# Reading a nanobody interface against a Neisseriaceae protein-tyrosine-phosphatase

The starting design was a 126-residue nanobody (VHH), and its target was a protein-tyrosine-phosphatase from Neisseriaceae. Every structure and binding outcome here was computed rather than measured.

Target sequence: MYQNILIVCVGNICRSPTAEQLLRKRLPKLNIYSAGLYVPAPRDADFQAIKTALKHGVIIAGHVARQLTKDMCREADLILVMEPSQIDSVAEIAPSSRSKTMLFAQWNAKKSIPDPYMQSEEFFELVYQHLEEAAELWSNKLSNQTAG

Starting nanobody: EVQLVESGGGLVQPGGSLRLSCAASGRTFSFYFMAWYRQAPGKGRELVAGITRSGSTLYADSVKGRFTISRDNAKNTLYLQMNSLRPEDTAVYYCVAVATEKGPSPIRSYYRVLYWGQGTLVTVSS

Predicted structure:
Amino acid sequence: MYQNILIVCVGNICRSPTAEQLLRKRLPKLNIYSAGLYVPAPRDADFQAIKTALKHGVIIAGHVARQLTKDMCREADLILVMEPSQIDSVAEIAPSSRSKTMLFAQWNAKKSIPDPYMQSEEFFELVYQHLEEAAELWSNKLSNQTAG
Amino acid sequence: EVQLVESGGGLVQPGGSLRLSCAASGRTFSFYFMAWYRQAPGKGRELVAGITRSGSTLYADSVKGRFTISRDNAKNTLYLQMNSLRPEDTAVYYCVAVATEKGPSPIRSYYRVLYWGQGTLVTVSS
């Protein structure tokens, strides 16, 4: 039974903070958090990501980007990444975690969710829609485990 | 425990101005984000303006150019200067603060807590 879910992207400023809030909204009883593969210093979420989420009524402001650690991976029951190559990147940090690492868009044809960083407002909106769809599909899968 | 208390609401004529304040008490230097939301009668809460700890601001399109959000980190106080007020600005205005708390484990090394004030009424009418 999944309890601790860790969502991962590269910088933990655009995709994973948004995904974290979208999934937590749908599954408030689970422990849902995010981290990044490369976070040289703590910082706020990307400002365009904050604006895009707010247009949809989602608050990601106040997020503090943080570096993914082996201990976080060990504690997680499920690790969700944005792109297939990031499965390998997580395994480089925590080799035993490969078997519990899946795509955030796993149930949406295993699509990659592209990095909107420094792209247009329209591209941030497209990525938001992909994250929301993936979060809804995961919430359906994970709700079945908690409905029993 | 953080508590947020709004003040400065009232009745004002169209075209007038009000300044809202929100005093935060409790542990305060962990606020990464503060915001004003409003709720008009029969409507949901909507974002009005937000400000990060570093001073970056954002505004709803309906208030850009008329409202100014600011914060005094030393006093842990949030402000909203509202100019050129319109009847459609009539609402209860809520202060929101986002704090982080230290968590008990690696995956939960911190977590966000949202605090909401009780609201202050702004009425814009002749």
């Amino acid at each position: 039974m999944y309890q601790n879910i860790l969502i991962v992207c590269v910088g933990n400023i655009c995709r994973s903070p948004t995904a974290e809030q979208l999934l937590r909204k749908r599954l408030p009883k689970l422990n849902i958090y995010s981290a990044g593969l490369y976070v040289p210093a703590p910082r706020d979420a990307d400002f365009q990501a904050i604006k895009t989420a707010l247009k949809h009524g989602v608050i990601i402001a106040g997020h503090v980007a943080r570096q993914l650690t082996k201990d976080m991976c060990r504690e997680a029951d499920l690790i969700l990444v944005m792109e297939p190559s990031q499965i390998d990147s997580v395994a480089e940090i925590a080799p035993s975690s490969r078997s519990k690492t899946m795509l955030f868009a796993q149930w949406n044809a295993k699509k990659s969710i592209p990095d909107p960083y420094m792209q247009s407002e329209e591209f941030f909106e497209l990525v938001y829609q992909h994250l929301e769809e993936a979060a809804e599909l995961w919430s359906n899968k994970l709700s079945n485990q908690t409905a029993g | 425990e953080v508590q947020l208390v709004e003040s400065g609401g009232g009745l004002v004529q169209p075209g007038g101005s009000l300044r809202l304040s929100c005093a935060a008490s409790g542990r305060t230097f962990s606020f990464y984000f503060m915001a004003w939301y409003r709720q008009a009668p029969g409507k949901g809460r909507e974002l009005v303006a937000g400000i990060t700890r570093s001073g970056s601001t954002l505004y709803a399109d309906s208030v850009k150019g008329r409202f100014t959000i600011s914060r005094d980190n030393a006093k842990n106080t949030l402000y909203l200067q509202m100019n050129s007020l319109r009847p459609e600005d009539t609402a209860v205005y809520y202060c929101v603060a986002v704090a982080t708390e230290k968590g008990p484990s690696p995956i939960r090394s911190y977590y966000r807590v949202l605090y909401w004030g009780q609201g202050t009424l702004v009425t814009v009418s002749s």

Numbering runs sequentially along each chain and follows no antibody scheme.

The nanobody made most of its contacts through CDR3. Its I107 lay among target N4, L6, Y33, E75 and A76, where strands meet a helix, while its P106, I107 and S109 hydrogen-bonded to target R66. CDR1 and the nanobody's R112 met the target loop from I59 to V64. CDR2 rested against the target helix bearing F47 and L54, and framework residues Y37 and L47 touched target I59 and L54, respectively.

Each mutant was made from the best design so far, called the baseline, and compared with it.

## 1. F29→S, S54→D and S105→T

Neither F29 in CDR1 nor S54 in CDR2 had a consistent target partner, while S105 in CDR3 hydrogen-bonded to target E75. The call for this trio was that predicted binding went up, and it became the baseline.

T105 kept the hydrogen bond, as its hydroxyl allows, and S29 and D54 made no lasting contact. The contacts did not explain the gain, and no single substitution could be credited.

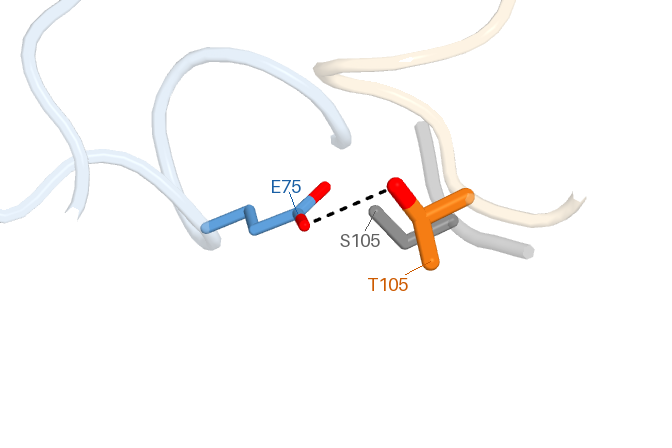
S105→T is shown beside target E75, with the old side chain in gray, the new one in orange and the target in blue. The close-ups each come from a single predicted structure, whose polar contacts are dashed; some don't hold up in repeat predictions, and the text doesn't count them.

## 2. P106→E and Y111→W

In CDR3, P106 lay against target D71 and M72 and bonded through its backbone to target R66, while Y111 grazed target Y33. Against the baseline, this mutant lost on predicted affinity.

E106 kept those contacts and added a hydrogen bond to target T69, but brought its negative charge close to target D71. W111 found no stable partner. Charge repulsion was a plausible cause, though the tryptophan may have contributed.

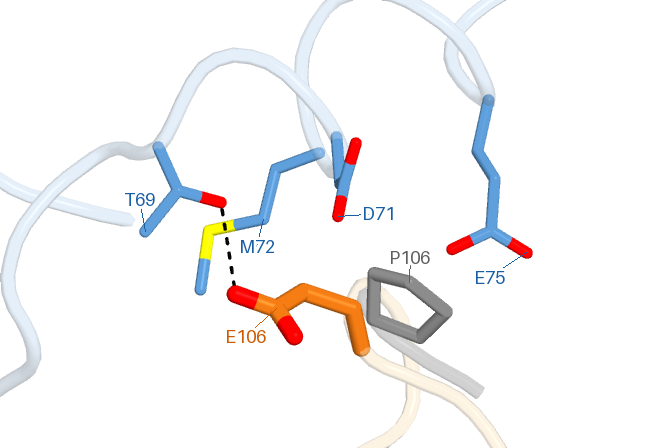
P106→E is shown with target T69, D71, M72 and E75.

## 3. I107→T, R108→K and Y110→N

Within CDR3, I107 occupied the patch around target L6, Y33 and A76, R108 hydrogen-bonded to target Y33, and Y110 touched target V64. The computed outcome was strongly negative for binding.

T107 gained a hydrogen bond to target E75 but no longer reached target N4, L6 or A76. K108 lost the bond to target Y33, and N110 let go of target V64. Reduced nonpolar contact probably hurt, although the blame could not be divided.

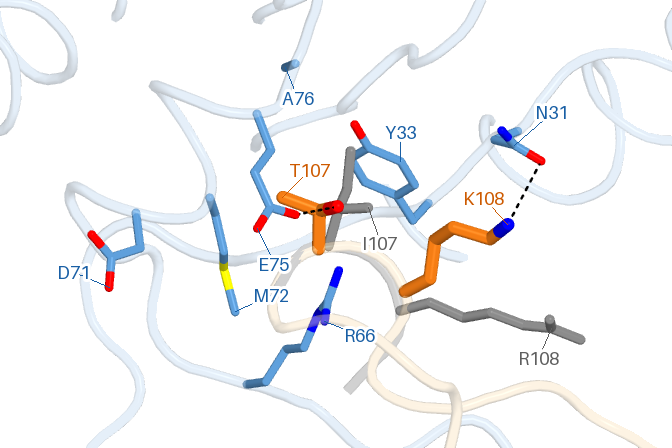
I107→T and R108→K are shown among target residues including N31, Y33, M72, E75 and A76.

## 4. Y32→R

Y32 in CDR1 rested against target G62. The prediction for Y32→R was that binding went up, and the substitution was carried forward.

R32 kept that contact, reached target V64 and formed a salt bridge with target D44. A flexible polar side chain may have suited this loop surface better than an aromatic ring. This comparison alone could not separate the value of the salt bridge from that of removing tyrosine.

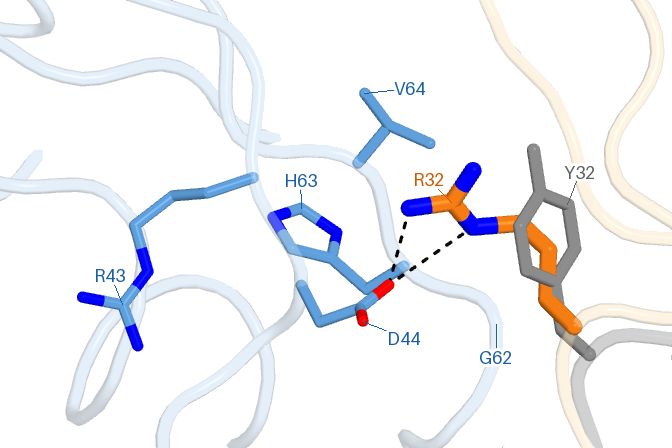
Y32→R is shown with target R43, D44, G62, H63 and V64.

## 5. R32→E

This substitution reversed the charge of the nanobody's R32, which paired with target D44 and touched target G62 and V64. The mutant tied with the baseline on predicted affinity, so R32 stayed.

E32 retained only the contact with target G62, while nanobody F33 regained target I59. The salt bridge therefore seemed to matter less than its appearance suggested, as is common for charge pairs that compete with water.

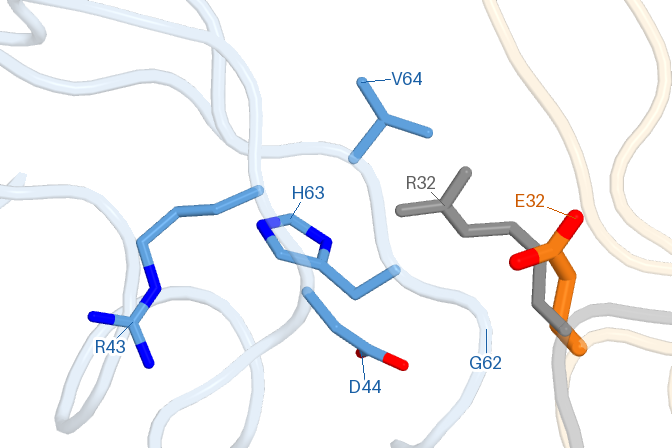
R32→E is shown near target D44, G62 and V64.

## 6. S56→I

S56 in CDR2 sat against target F47. Compared with the baseline, the computed result was negative for binding.

I56 still touched that ring, but nanobody T52 lost it, and nanobody L58 lost target L54. The bulkier, branched side chain may have displaced its neighbours, a cost that new contacts in CDR3 apparently did not repay.

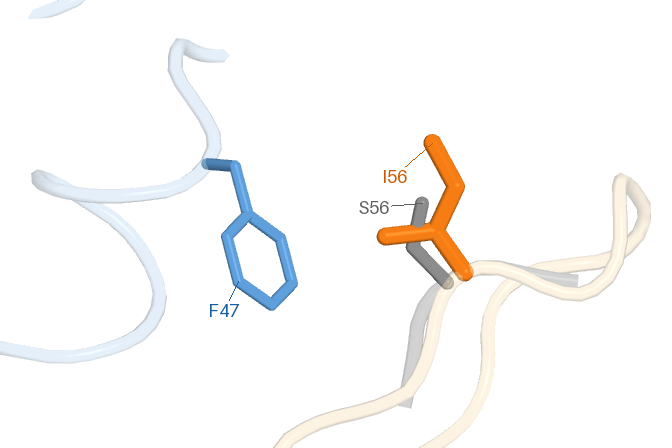
S56→I is shown beside target F47.

## 7. R112→T

R112 in CDR3 hydrogen-bonded to target Q21 and to the backbone of target I59 and A61, while lying near the positive charge of target R24. The call for R112→T was that predicted binding stayed flat, and the baseline was kept.

T112 touched only target G62. Relief from charge repulsion may have offset the lost hydrogen bonds, with a small polar residue remaining easy to accommodate.

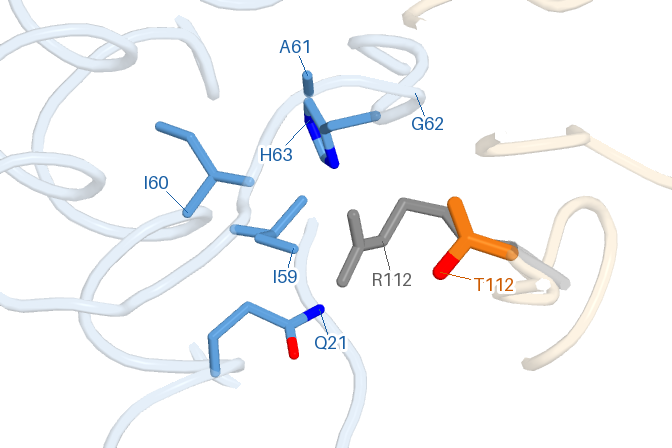
R112→T is shown with target Q21 and the target loop from I59 to H63.

## 8. R32→Q, P106→H and R112→Y

The nanobody's R32 paired with target D44, its P106 touched target D71 and E75, and its R112 bonded to target Q21, I59 and A61. This mutant lost heavily to the baseline on modelled affinity.

Q32 only brushed target G62, H106 added a backbone bond to target E75, and Y112 kept the bonds to target Q21 and I59 but not A61. Plenty of contacts remained, so they did not readily explain so large a loss. The new rings may have fitted CDR3 poorly.

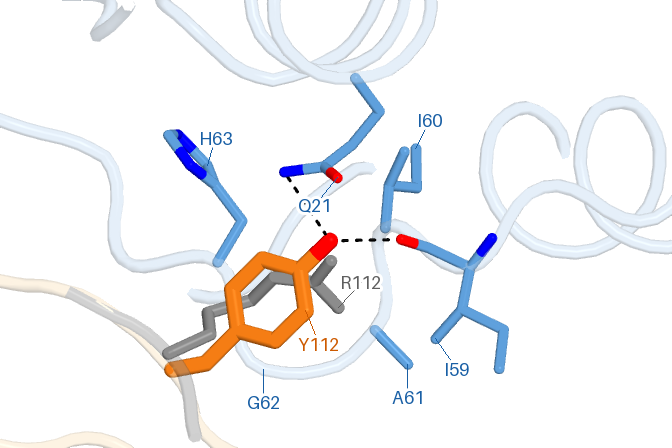
R112→Y is shown with target Q21, I59, A61 and G62.

## 9. T100→D

T100 in CDR3 hydrogen-bonded to the backbone of target G62 and leaned on target V64. The computed effect on binding was strongly negative.

D100 hardly reached either residue, and nanobody Y110 also lost target V64. Threonine offers a hydroxyl donor and a methyl group, whereas charged aspartate offers neither. That mismatch was the likely reason this single substitution cost so much.

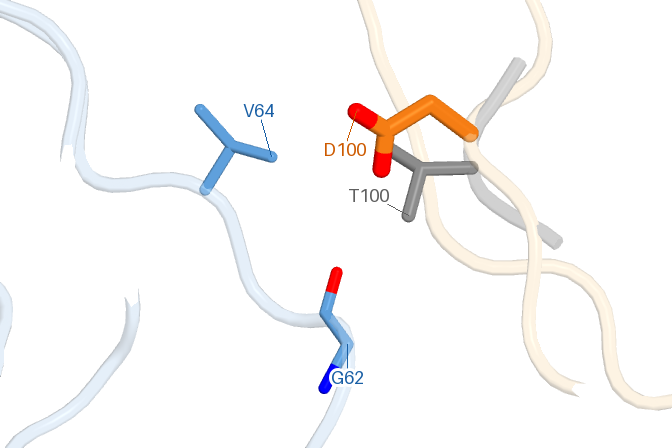
T100→D is shown with target G62 and V64.

## 10. R112→L

Leucine replaced the CDR3 arginine that bonded to target Q21, I59 and A61. The prediction for R112→L was that binding went sharply down.

L112 lay against target I60 and G62 but made no hydrogen bonds. Their loss alone could not be the reason, since threonine had shed them with little effect. Perhaps the larger, nonpolar leucine screened the target's backbone from water without offering it a replacement partner.

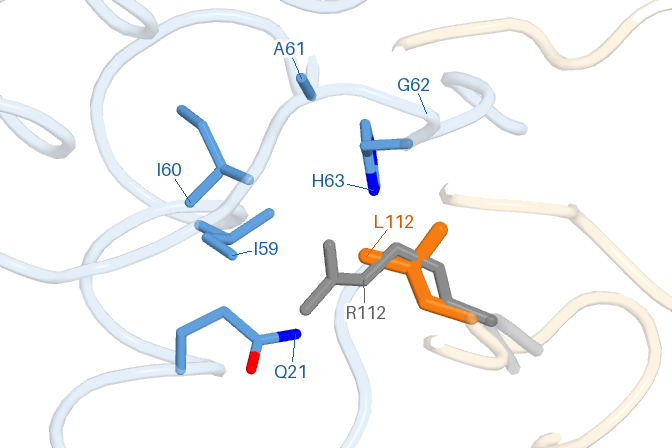
R112→L is shown with target Q21, I60, A61 and G62.

## 11. R32→N and P106→K

R32 in CDR1 formed the salt bridge with target D44, and P106 in CDR3 sat against target D71 and E75. Against the baseline, the pair lost on predicted affinity.

N32 touched only target G62. K106 formed a salt bridge with target D71 but gave up target E75. Proline restrains a loop's backbone, and the new charge pair may not have compensated for losing that restraint.

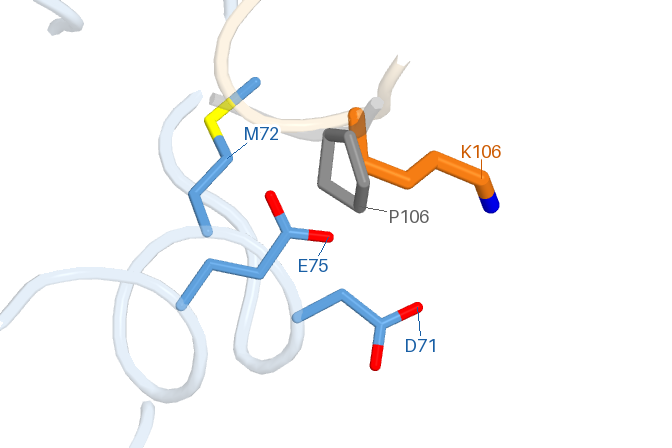
P106→K is shown with target D71, M72 and E75.

## 12. R108→Q

R108 in CDR3 lay against Y33 on a target strand. The computed outcome for R108→Q was negative for binding.

Q108 touched the same tyrosine, so the contacts alone gave no explanation. A positive side chain can be attracted to the face of an aromatic ring, and neutral glutamine may have forfeited such a cation–π interaction.

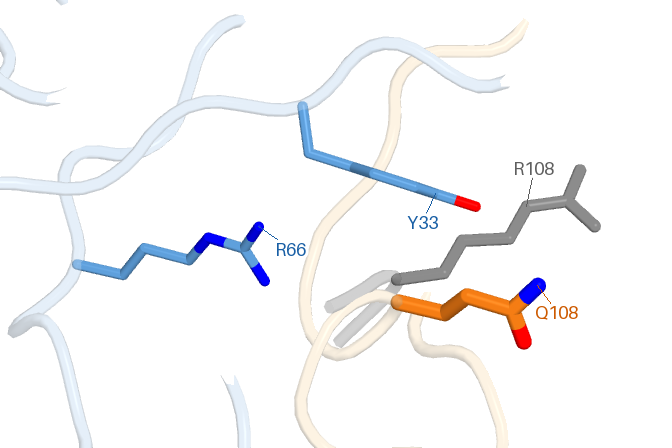
R108→Q is shown with target Y33 and R66.

## 13. T57→I, R108→E and R112→T

T57 in CDR2 skimmed target F47. In CDR3, R108 met target Y33 and R112 bonded to target Q21, I59 and A61. The call here was that predicted binding fell steeply.

I57 had no regular partner, E108 stayed on target Y33, and T112 made only glancing contacts. Because R112→T alone had been neutral and R108→Q unfavorable, the charge reversal at 108 was a reasonable suspect, but it was not isolated.

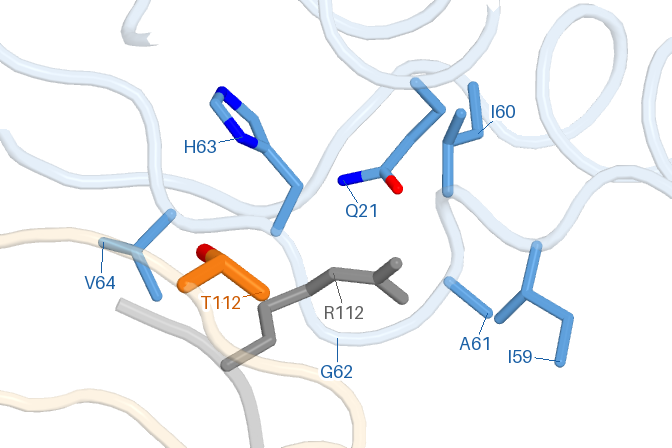
R112→T is shown with target Q21 and the target loop from I59 to V64.

## 14. R32→N

This time asparagine was the only change, replacing the CDR1 arginine that reached target D44, G62 and V64. The mutant tied on modelled affinity, and R32 was retained.

N32 touched just target G62, again suggesting that the salt bridge was dispensable. The gain in mutant 4 may have come mostly from removing tyrosine. This tie also pointed to P106→K as the likely liability in mutant 11.

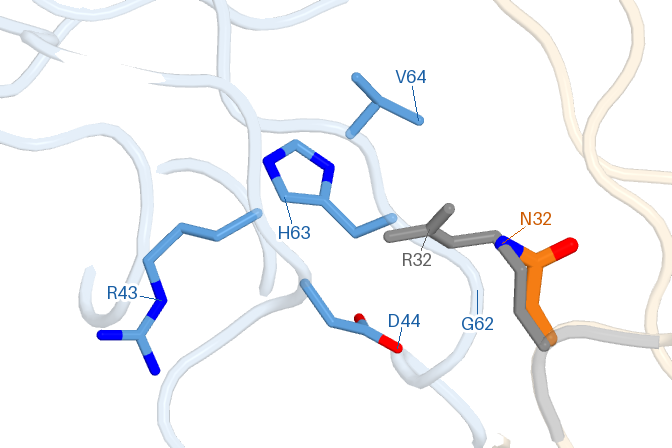
R32→N is shown near target D44, G62 and V64.

## 15. T105→N

In this baseline, T105 in CDR3 made only slight contact with target E75. The computed outcome was flat for binding, so threonine stayed.

N105 was similarly marginal. With so little contact at stake, one small polar residue apparently served as well as another.

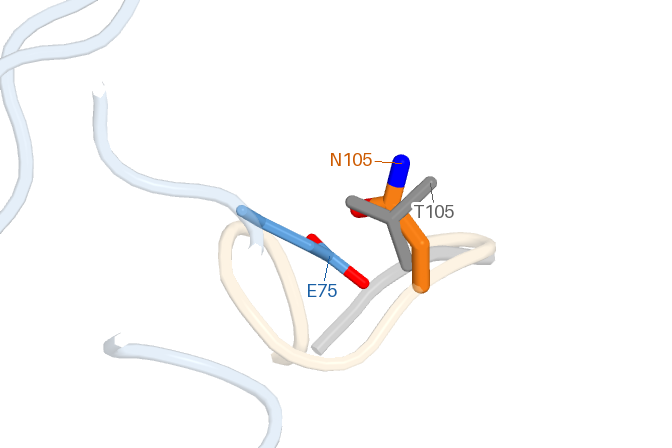
T105→N is shown beside target E75.

## 16. T52→L and L58→I

In CDR2, T52 touched target F47, and L58 lay along target F47, K51 and L54. The prediction for this pair was that binding went up, and both substitutions entered the baseline.

L52 reached target I50 as well as F47, I58 kept its predecessor's partners, and nanobody F33 regained target I59. Fuller coverage of the helix's hydrophobic face probably helped, though neither substitution was tested alone.

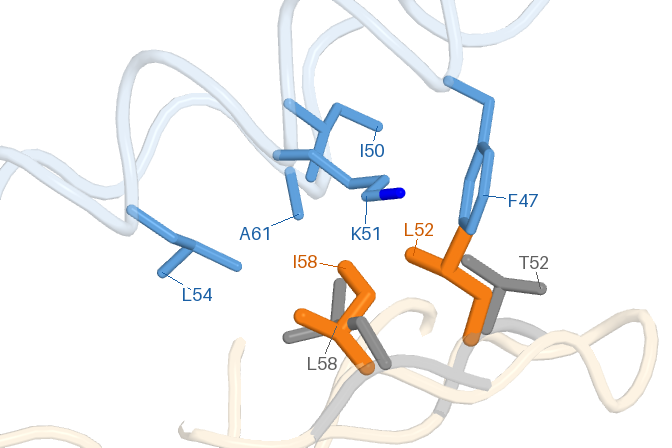
T52→L and L58→I are shown with target F47, I50, K51, L54 and A61.

## 17. R32→H, T105→H and I107→V

The nanobody's R32 paired with target D44, its T105 grazed target E75, and its I107 nestled among target L6, Y33, E75 and A76. Against the new baseline, this mutant lost on predicted affinity.

H32 touched only target G62, and H105 remained peripheral. V107 exchanged target L6, Y33 and A76 for D71 and M72, and the nanobody's adjacent P106 lost its contacts. Since positions 32 and 105 had tolerated other changes, the shorter side chain at 107 was the likeliest cause, though unproven.

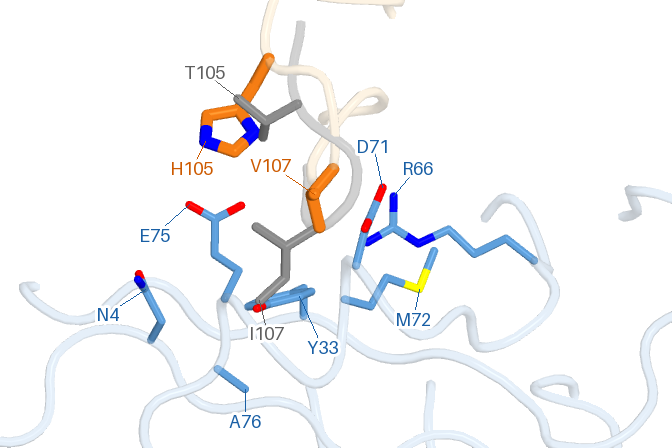
I107→V and T105→H are shown among target residues including Y33, D71, M72, E75 and A76.

## 18. S109→G

S109 in CDR3 hydrogen-bonded to target R66. The computed result for S109→G was negative for binding.

G109 lost the bond and kept only a faint contact with that arginine. Removing the hydroxyl probably accounted for the decline, and glycine may also have loosened the loop.

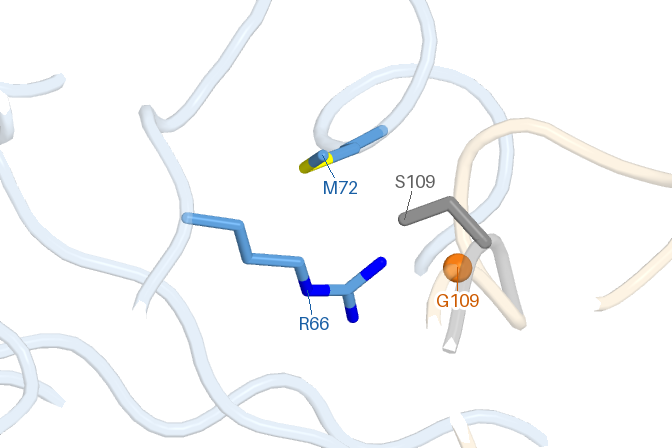
S109→G is shown with target R66 and M72.

## The best design and what the target favors

The best design was mutant 16, which carried F29→S, Y32→R, T52→L, S54→D, L58→I and S105→T. Its predicted binding was far better than that of the starting design, and its interface was modelled with confidence.

Final nanobody: EVQLVESGGGLVQPGGSLRLSCAASGRTSSFRFMAWYRQAPGKGRELVAGILRDGSTIYADSVKGRFTISRDNAKNTLYLQMNSLRPEDTAVYYCVAVATEKGPTPIRSYYRVLYWGQGTLVTVSS

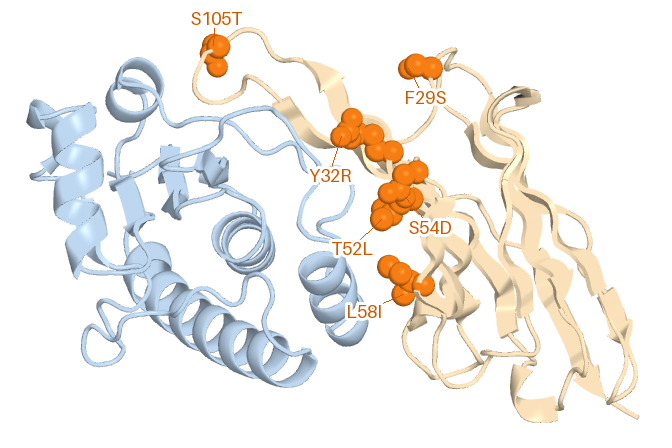
The whole final complex is shown with the target in pale blue, the nanobody in pale orange and the side chains that differ from the start as orange spheres.

The predictions favored preserving the core of CDR3. Single substitutions supported threonine at nanobody position 100 against target G62 and V64, arginine at 108 against target Y33, and a hydrogen-bonding serine at 109 for target R66. Combined substitutions suggested, less directly, keeping a rigid proline at 106 and an isoleucine at 107 long enough to reach target L6 and A76.

In CDR2, the predictions favored hydrophobic L52 and I58 together against the target helix from F47 to L54, with a small residue at nanobody position 56. Elsewhere on the nanobody, position 32 accepted arginine, glutamate or asparagine, position 105 accepted threonine or asparagine, and position 112 accepted arginine or threonine.

The predictions argued most clearly against aspartate at nanobody position 100 and leucine at 112. They also discouraged tyrosine at 32, added bulk at 56, a charged replacement at 106, a shorter side chain at 107, loss of the positive charge at 108, and glycine at 109. Overall, they favored well-fitted nonpolar contacts and a few specific hydrogen bonds over additional salt bridges.